# Fitting an antibody Fv to a DUF5666 domain

The starting design is an antibody Fv, made of a heavy-chain (HC) and a light-chain (LC) variable domain, and it has no reliably defined position on its target. That target is a DUF5666 domain-containing protein from Alphaproteobacteria, and the sequence used here may be just one domain of it. All the complexes are modelled, and the binding outcomes are predictions rather than measurements.

Target sequence: MKLSTALFTSALAIGLAFGFTALPTGTAEAGEVKGKIESTKKEGRQIKIGGKTYFISGSRTNVCIKGTCDADRAELKVGMSCKGNTSGKKKGMEFKKVSCK

Starting design: VH: DVQLQESGPGLVKPSQSLSLTCTVTGYSITGLHRWNWIRQFPGNKLEWMGYIYSSGRTYYNPSLKSRISITRDTSKNQFFLQLNSVTTEDTATYYCAIPQQDFNYWGQGTLVTVSA VL: DIVLTQSPTIMSVSPGEKVTLTCSASSSVNTSRLYWYQQKPGSSPKVWIYSASTLASGVPARFSGSGSGTSYSLTISSMEAEDAASYFCLQKHDKVYTFGGGTKLELK

Folding the sequences together gives this model.
């Protein structure tokens, strides 16, 4: 809301450029990942989305498929649409949670 | 509605194999779930034994890995437990179950006594 | 392997008292894969709390769950007769499920 009015005007030149706020420091923020599975390896331990390879840990990652969570990563298939958040593990490329359909 | 029911012999002799059937109604065992065997010993302690996944893959409790086999017959919508070389310590109530959140169904349990 | 320890094995509680059941893990467990089960005599276990703190459908609001890392609790704000049962914690780690030894909660 606030972004749409002031940032569009000042973001055109000054305010936006300066994300002066408040990019949080560190890796504590999970990166949001969204897209279709392009490939899988090692029975779902690795999946490729948006040209990047992500990791799915059998112990640490919560996998949800069609609304059913704690699913087996081996059931992740090419073409599924996924949303997820990464953790700090594997240089930020491991999912904490990933939901696909 | 999903129902699970255990069946099989209630008495097994030491050194023989324990064999149980879980019959599932109201949902296909090829659905996206882990189809588990869990047992409860005298004295109330629970032990997860293993599961067969919708794909047919199996995962076992490491303490049982040398003795356990879980299989299925998708045409009968059944999955099976075989535990080899039993001793009296295998006396327990055996459950088939889907014990995860969102889908928490257990059979009624069947007591298996291992006795000479 | 992760060991879940529940103490005491038996707890006797008067109606209306606050109850706290504990589950201690030998190493840190994933809070989202920490469950509590209730079991009454003659019945199979029923999921009671999942993800450490989320009540399963139909569980009375007097129940709550909390914890993280190696220490988890199930709390009943005011004991009712129907709450007398055995309670088990469960965790999943690396495709292996582990149950706690259970606490039998009795009405005094």

Residues are numbered sequentially along each chain, not by an antibody scheme. Each step makes its swaps in the best design so far, called the reference.

## Serines and arginines of the binding loops

What happens with HC Ser55→Ile + LC Asp94→Leu, which put hydrophobic side chains at polar positions in CDR-H2 and CDR-L3? Predicted affinity stays about level, and the starting design remains the reference. Neither version settles into a trustworthy pose, so we cannot tell whether the added hydrocarbon finds anything to rest against.

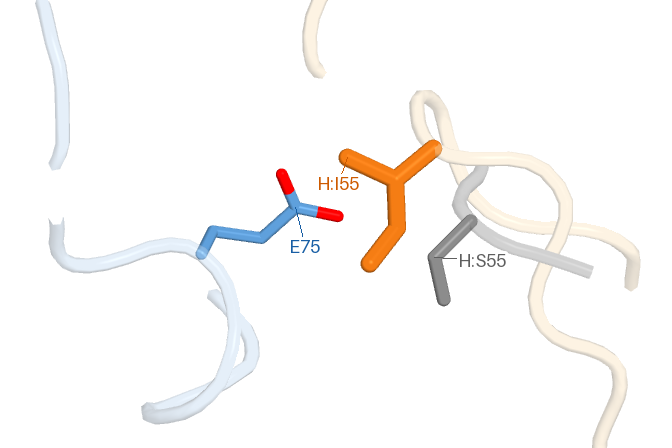
HC Ser55→Ile near target Glu75, with the old side chain in gray, the new one in orange and the target in blue. Here and below, any dashes link polar atoms that lie close in one sampled model; the discussion ignores those that don't recur across predictions.

Does LC Ser32→Gly, which removes a small side chain from CDR-L1, make a difference? The modelled interaction is essentially unchanged, and the swap is left behind. Glycine gives a backbone more freedom, but the Fv's placement remains uncertain.

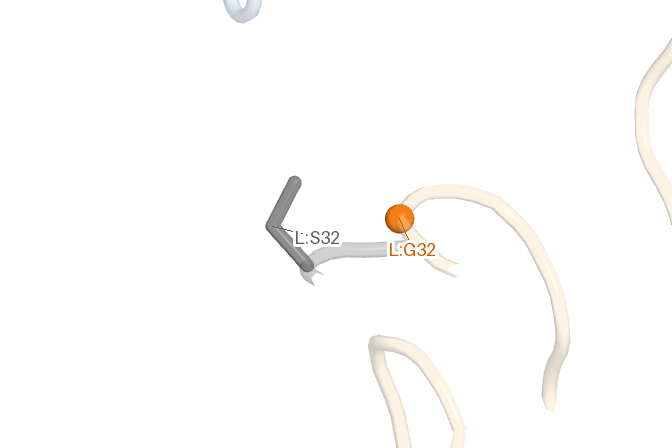
LC Ser32→Gly, with no target residue near enough to be drawn.

How about HC Arg34→Glu + LC Arg33→Lys, a charge reversal in CDR-H1 and a milder change in CDR-L1? Predicted affinity falls, so the reference keeps both arginines. Lysine preserves the positive charge but offers fewer hydrogen-bond donors than arginine. Either swap could be responsible, and there are no dependable contacts to separate them.

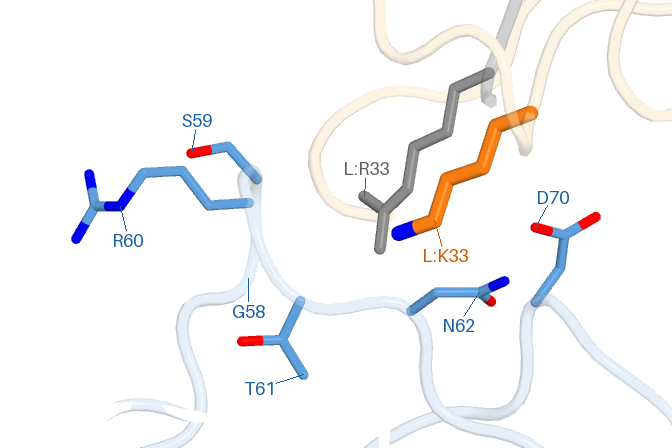
LC Arg33→Lys beside target Gly58 to Asn62 and Asp70.

What if the charge reversal is on the light chain, in HC Tyr53→Ser + LC Arg33→Asp? This too is a poorer predicted binder, and it is dropped. The pose is still unresolved, and losing an aromatic ring from CDR-H2 may contribute. Even so, this step and the previous one both turn an arginine into an acid, which hints that the target prefers a positively charged partner.

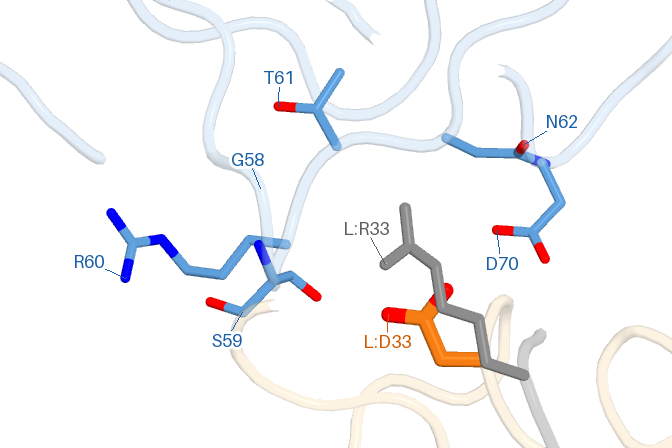
LC Arg33→Asp with target Asp70 and the stretch from Gly58 to Asn62.

## CDR-L3 and the surrounding loops

What does removing a negative charge do, as in LC Asp94→Gly? Predicted affinity hardly moves, and the reference stands. With no clear pose to inspect, we can infer only that the starting design depends little on this CDR-L3 side chain.

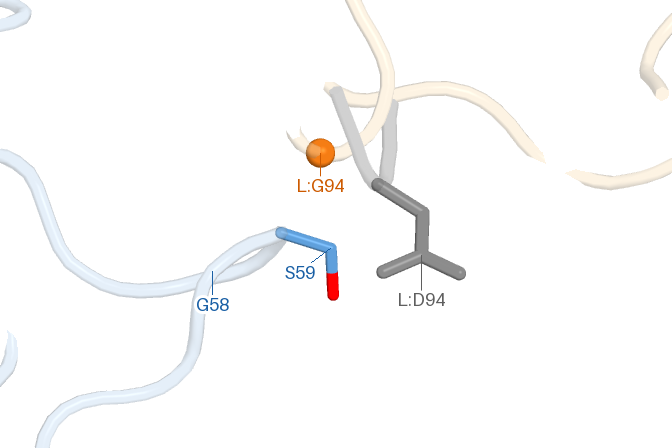
LC Asp94→Gly next to target Gly58 and Ser59.

How does the Fv respond to HC Tyr59→Lys + LC Asn30→Asp, which add a positive charge to CDR-H2 and a negative one to CDR-L1? It is predicted to bind about as well as before, and neither swap is kept. They may each be neutral or may cancel out; the complex is too uncertain to say.

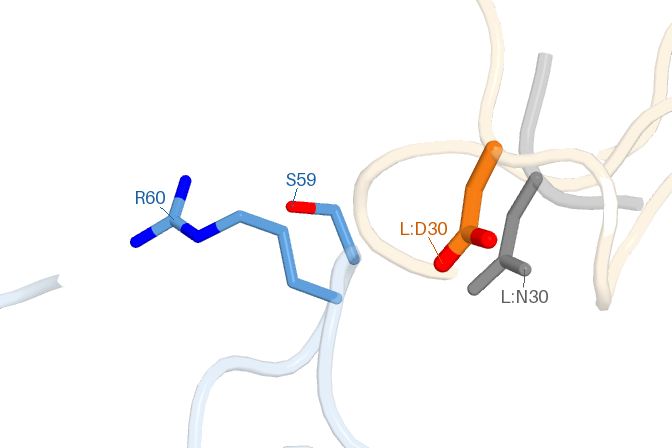
LC Asn30→Asp near target Ser59 and Arg60.

What comes of shortening long polar side chains in CDR-H2 and CDR-H3 with HC Arg57→Ser + HC Gln100→Ser? The pair is computed to be unfavorable and is set aside. Again a lost arginine accompanies a decline, although the glutamine could matter too, and no reliable contacts are available to explain it.

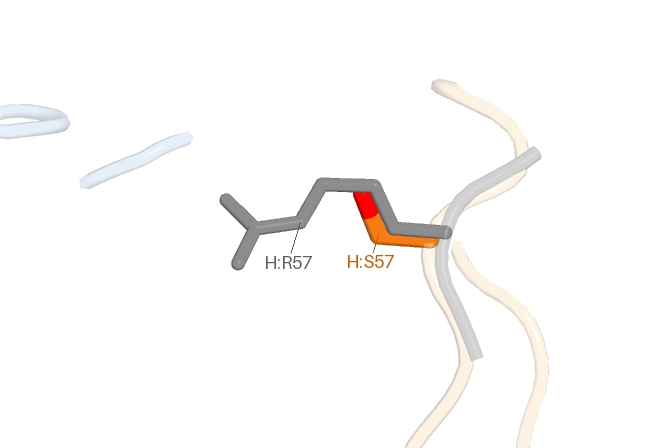
HC Arg57→Ser, with the old binder laid onto the new pose and no target residue close enough to show.

Where does HC Tyr59→Arg + LC Asp94→Tyr lead, adding a base and removing an acid? The modelled interaction is about as strong as before, so the reference is unchanged. The Fv still lacks a well-defined pose. Making it more positive overall is apparently not sufficient.

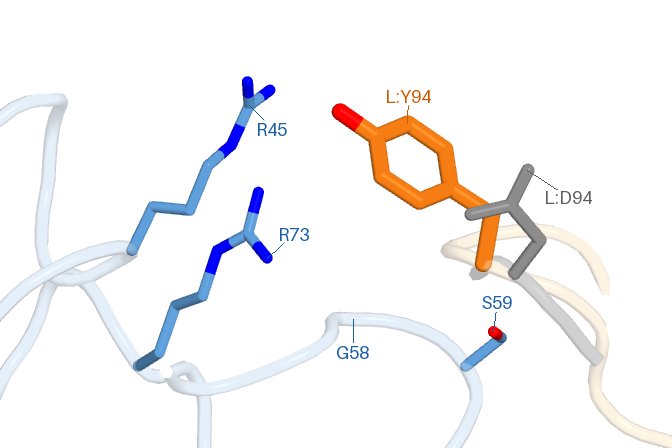
LC Asp94→Tyr among target Arg45, Gly58, Ser59 and Arg73.

What would you expect from LC Arg33→Tyr + LC Lys95→Val, which replace positive charges in CDR-L1 and CDR-L3 with uncharged groups? Predicted affinity rises sharply, and this design becomes the reference. A credible pose now appears, with the ring of LC Tyr33 lying against target Asp70. LC Val95 makes no lasting contact with the target, so any benefit from it is presumably indirect, perhaps through the shape of CDR-L3 or the removal of an awkwardly placed lysine. This step alone cannot divide the credit.

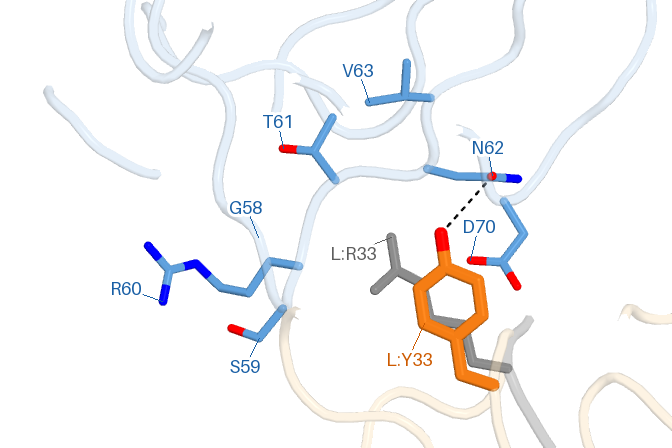
LC Arg33→Tyr alongside target Gly58 to Val63 and Asp70.

## The target's acidic patch

In this new setting, what is the effect of HC Tyr59→Arg + LC Tyr33→Arg? The design is predicted to bind more tightly, and both swaps enter the reference. HC Tyr59 lay against target Asp72 and hydrogen-bonded to it; the arginine instead forms salt bridges with target Glu43 and Asp72. The restored LC Arg33 pairs with target Asp70 and hydrogen-bonds to the backbone of target Gly58, Ser59 and Thr61. HC Tyr53 loses its packing against target Asp72.

Arginine seems well suited to this surface, since its broad, positive tip can engage both carboxylates and backbone carbonyls. Notice that the reference now differs from the start only by HC Arg59 and LC Val95. HC Arg59 brought no gain earlier alongside LC Tyr94, which points to LC Val95 as important for establishing the pose, although it is never tested alone.

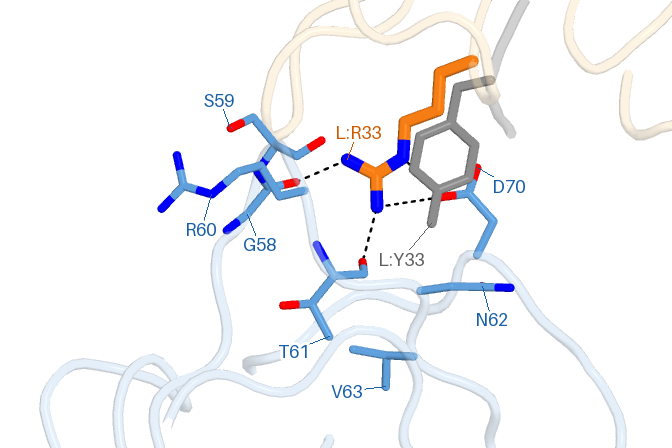
LC Tyr33→Arg with target Asp70 and the segment from Gly58 to Val63.

How does the interface take HC Arg57→Tyr + LC Lys92→Asp? The modelled interaction gets much weaker, and both swaps are rejected. LC Lys92 formed a salt bridge with target Asp70, whereas the aspartate only grazes target Gly58. HC Arg57 paired with target Glu75 and held target Ala74 through packing and a backbone hydrogen bond, despite the like charge of target Lys77 nearby. The tyrosine hydrogen-bonds to target Glu43 and rests on target Asp72 and Ala74, but cannot form a salt bridge.

Elsewhere, LC Arg33 loses its bridge to target Asp70 and LC Asn30 its bond to the backbone of target Ser59. New contacts from HC His33 to target Asp70 and from HC Arg34 to target Ala71 do not make up the difference. A plausible reading is that the added acid disrupts the positive cluster around target Asp70, though the HC swap may share the blame.

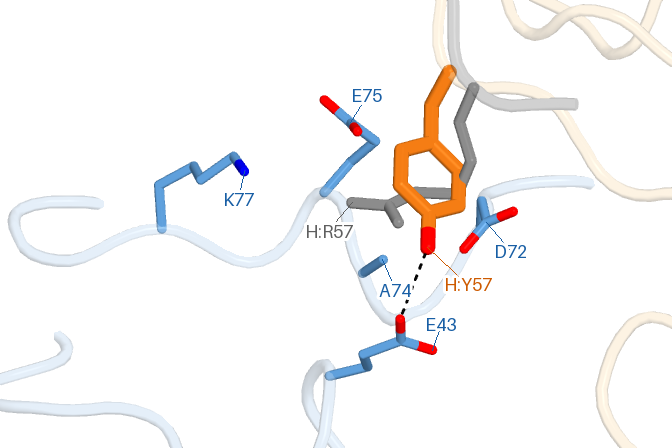
HC Arg57→Tyr among target Glu43, Asp72, Ala74, Glu75 and Lys77.

## CDR-H3 and CDR-H1

What follows from the single swap HC Pro99→Leu in CDR-H3? It is computed to be favorable and is carried forward. Neither proline nor leucine touches the target consistently, but HC Gln100 next door gains a hydrogen bond to the backbone of target Cys69, and HC Tyr53 again lies against target Asp72. Proline restricts the backbone, so replacing it may let the loop present its neighbour at a better angle.

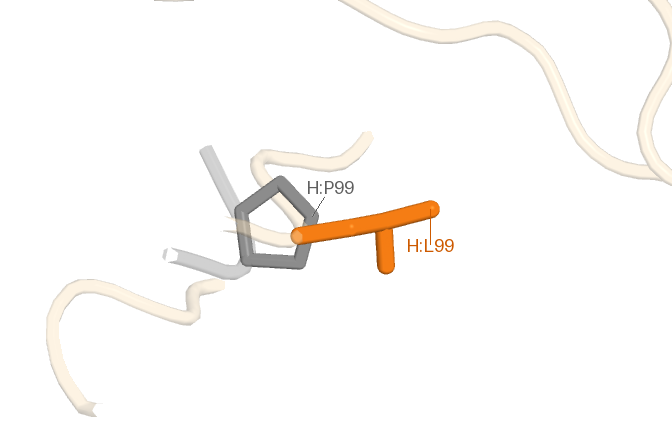
HC Pro99→Leu, with no target residue within drawing distance.

Do the conservative swaps HC Leu32→Ile + HC Asp102→Asn change anything? Predicted affinity falls, and the reference stays as it is. In CDR-H1, HC Leu32 nestles against target Ile65, Lys66 and Thr68, while isoleucine, which branches closer to the backbone, misses Thr68. That poorer fit may explain the decline. HC position 102 has no persistent target contact in either form, but an indirect effect on CDR-H3 remains possible.

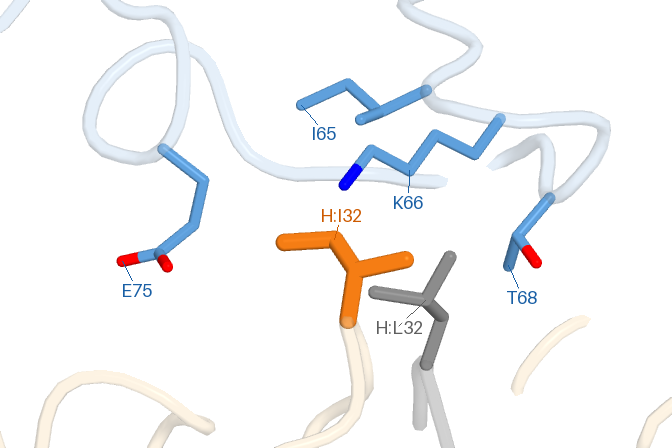
HC Leu32→Ile beside target Ile65, Lys66, Thr68 and Glu75.

## Around target Ser59 and Ile65

What happens when LC His93→Asn exchanges a ring in CDR-L3 for a smaller amide? The design is predicted to bind far more weakly, so histidine stays. Its ring sat against target Ser59, which asparagine scarcely reaches. On the other chain, HC Arg34 loses its salt bridge to target Asp70, and HC Arg57 is no longer close to target Lys77. Because this swap is made alone, the loss belongs to it; the histidine may help set the angle of the whole Fv.

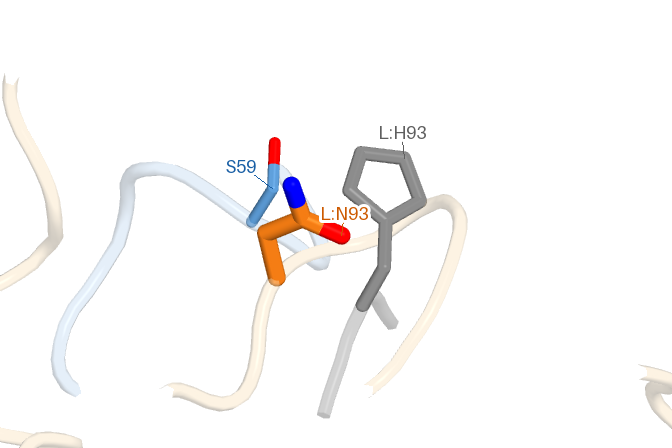
LC His93→Asn next to target Ser59.

How does the same swap fare with a partner, in LC Ser32→Gly + LC His93→Asn? Predicted affinity again falls steeply against the reference, and the pair is discarded. LC Asn93 keeps no hold on target Ser59, and LC position 32 makes no regular contact before or after. The heavy chain's contacts shift: HC Arg34 meets target Ala71, while HC Tyr51 and Arg57 bond to target Asp72. In exchange, HC Leu32 leaves target Thr68, HC Tyr53 leaves target Asp72, and HC Arg57 loses its backbone bond to target Ala74. Given the previous step, the missing histidine is probably the main cause.

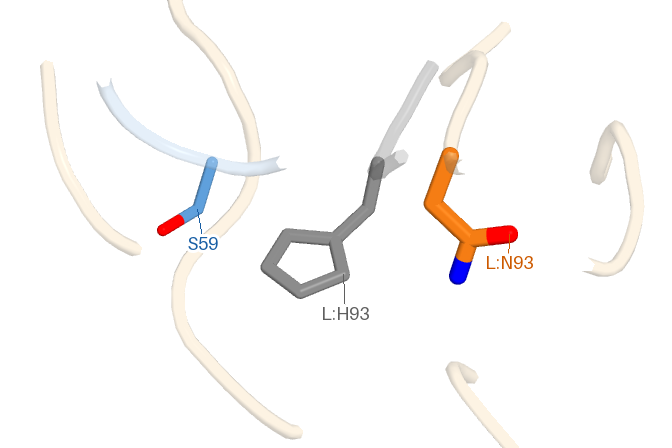
LC His93→Asn, shown with target Ser59.

And what of HC Leu32→Ile + LC Ser32→Gly? The result is a poorer predicted binder, and neither swap is adopted. This time isoleucine touches target Ile65 and Thr68 but misses Lys66, while LC Gly32 has no stable contact. HC Arg57 lets go of target Ala74 and Glu75, although HC His33 gains target Thr68 and HC Arg34 and Tyr53 gain bonds to target Asp72. Both isoleucine designs cover less of the patch than leucine does, suggesting that shape matters here, though neither isolates the swap.

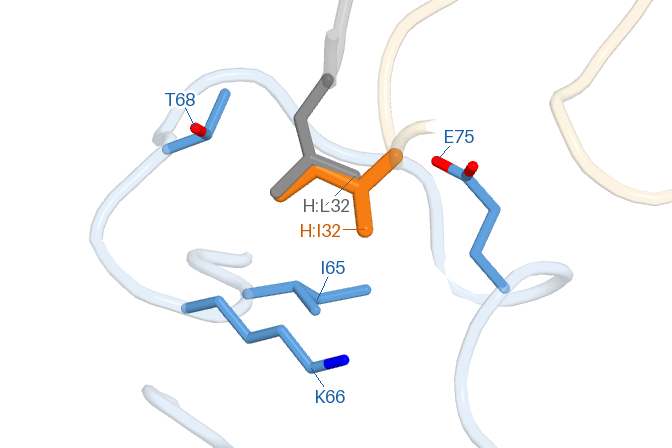
HC Leu32→Ile with target Ile65, Lys66, Thr68 and Glu75 around it.

## The interface as a whole

The best design carries HC Tyr59→Arg + HC Pro99→Leu + LC Lys95→Val, with LC position 33 back at its original arginine. It is predicted to bind far more tightly than the start, and its interface is modelled with moderate confidence.

Final design: VH: DVQLQESGPGLVKPSQSLSLTCTVTGYSITGLHRWNWIRQFPGNKLEWMGYIYSSGRTRYNPSLKSRISITRDTSKNQFFLQLNSVTTEDTATYYCAILQQDFNYWGQGTLVTVSA VL: DIVLTQSPTIMSVSPGEKVTLTCSASSSVNTSRLYWYQQKPGSSPKVWIYSASTLASGVPARFSGSGSGTSYSLTISSMEAEDAASYFCLQKHDVVYTFGGGTKLELK

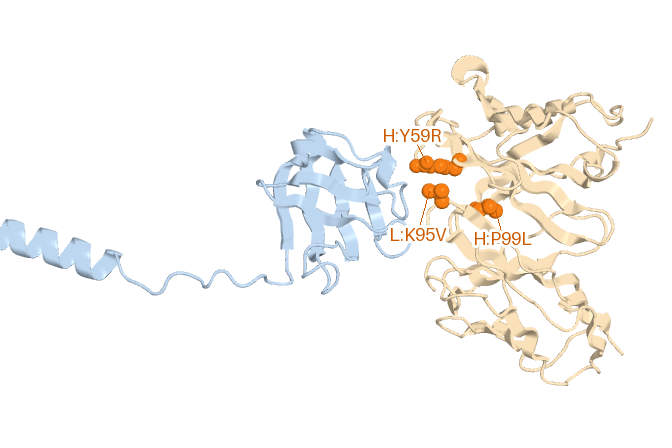
The whole final complex, with the target in pale blue, the binder in pale orange and the side chains that differ from the start as orange spheres.

The predictions favor positive side chains placed precisely against the target's acidic residues. HC Arg34, LC Arg33 and LC Lys92 converge on target Asp70, HC Arg59 spans target Glu43 and Asp72, and HC Arg57 pairs with target Glu75. The ring of HC Tyr53 lies against target Asp72 and Glu75, and the small, polar HC Ser55 hydrogen-bonds to the latter.

Around this charged centre, they favor close fit and backbone hydrogen bonds. Leucine at HC 32 covers target Ile65, Lys66 and Thr68, and histidine at LC 93 rests on target Ser59, with LC Asp94 against target Gly58. LC Asn30, LC Arg33 and HC Gln100 supply polar groups to the target's backbone. Away from direct contact, the predictions prefer leucine to proline at HC 99 and, less certainly, valine to lysine at LC 95.

The clearest swap to avoid is LC His93→Asn. On the evidence of paired swaps, the predictions also disfavor acids at HC 34, LC 33 or LC 92, the loss of HC Arg57, and isoleucine at HC 32.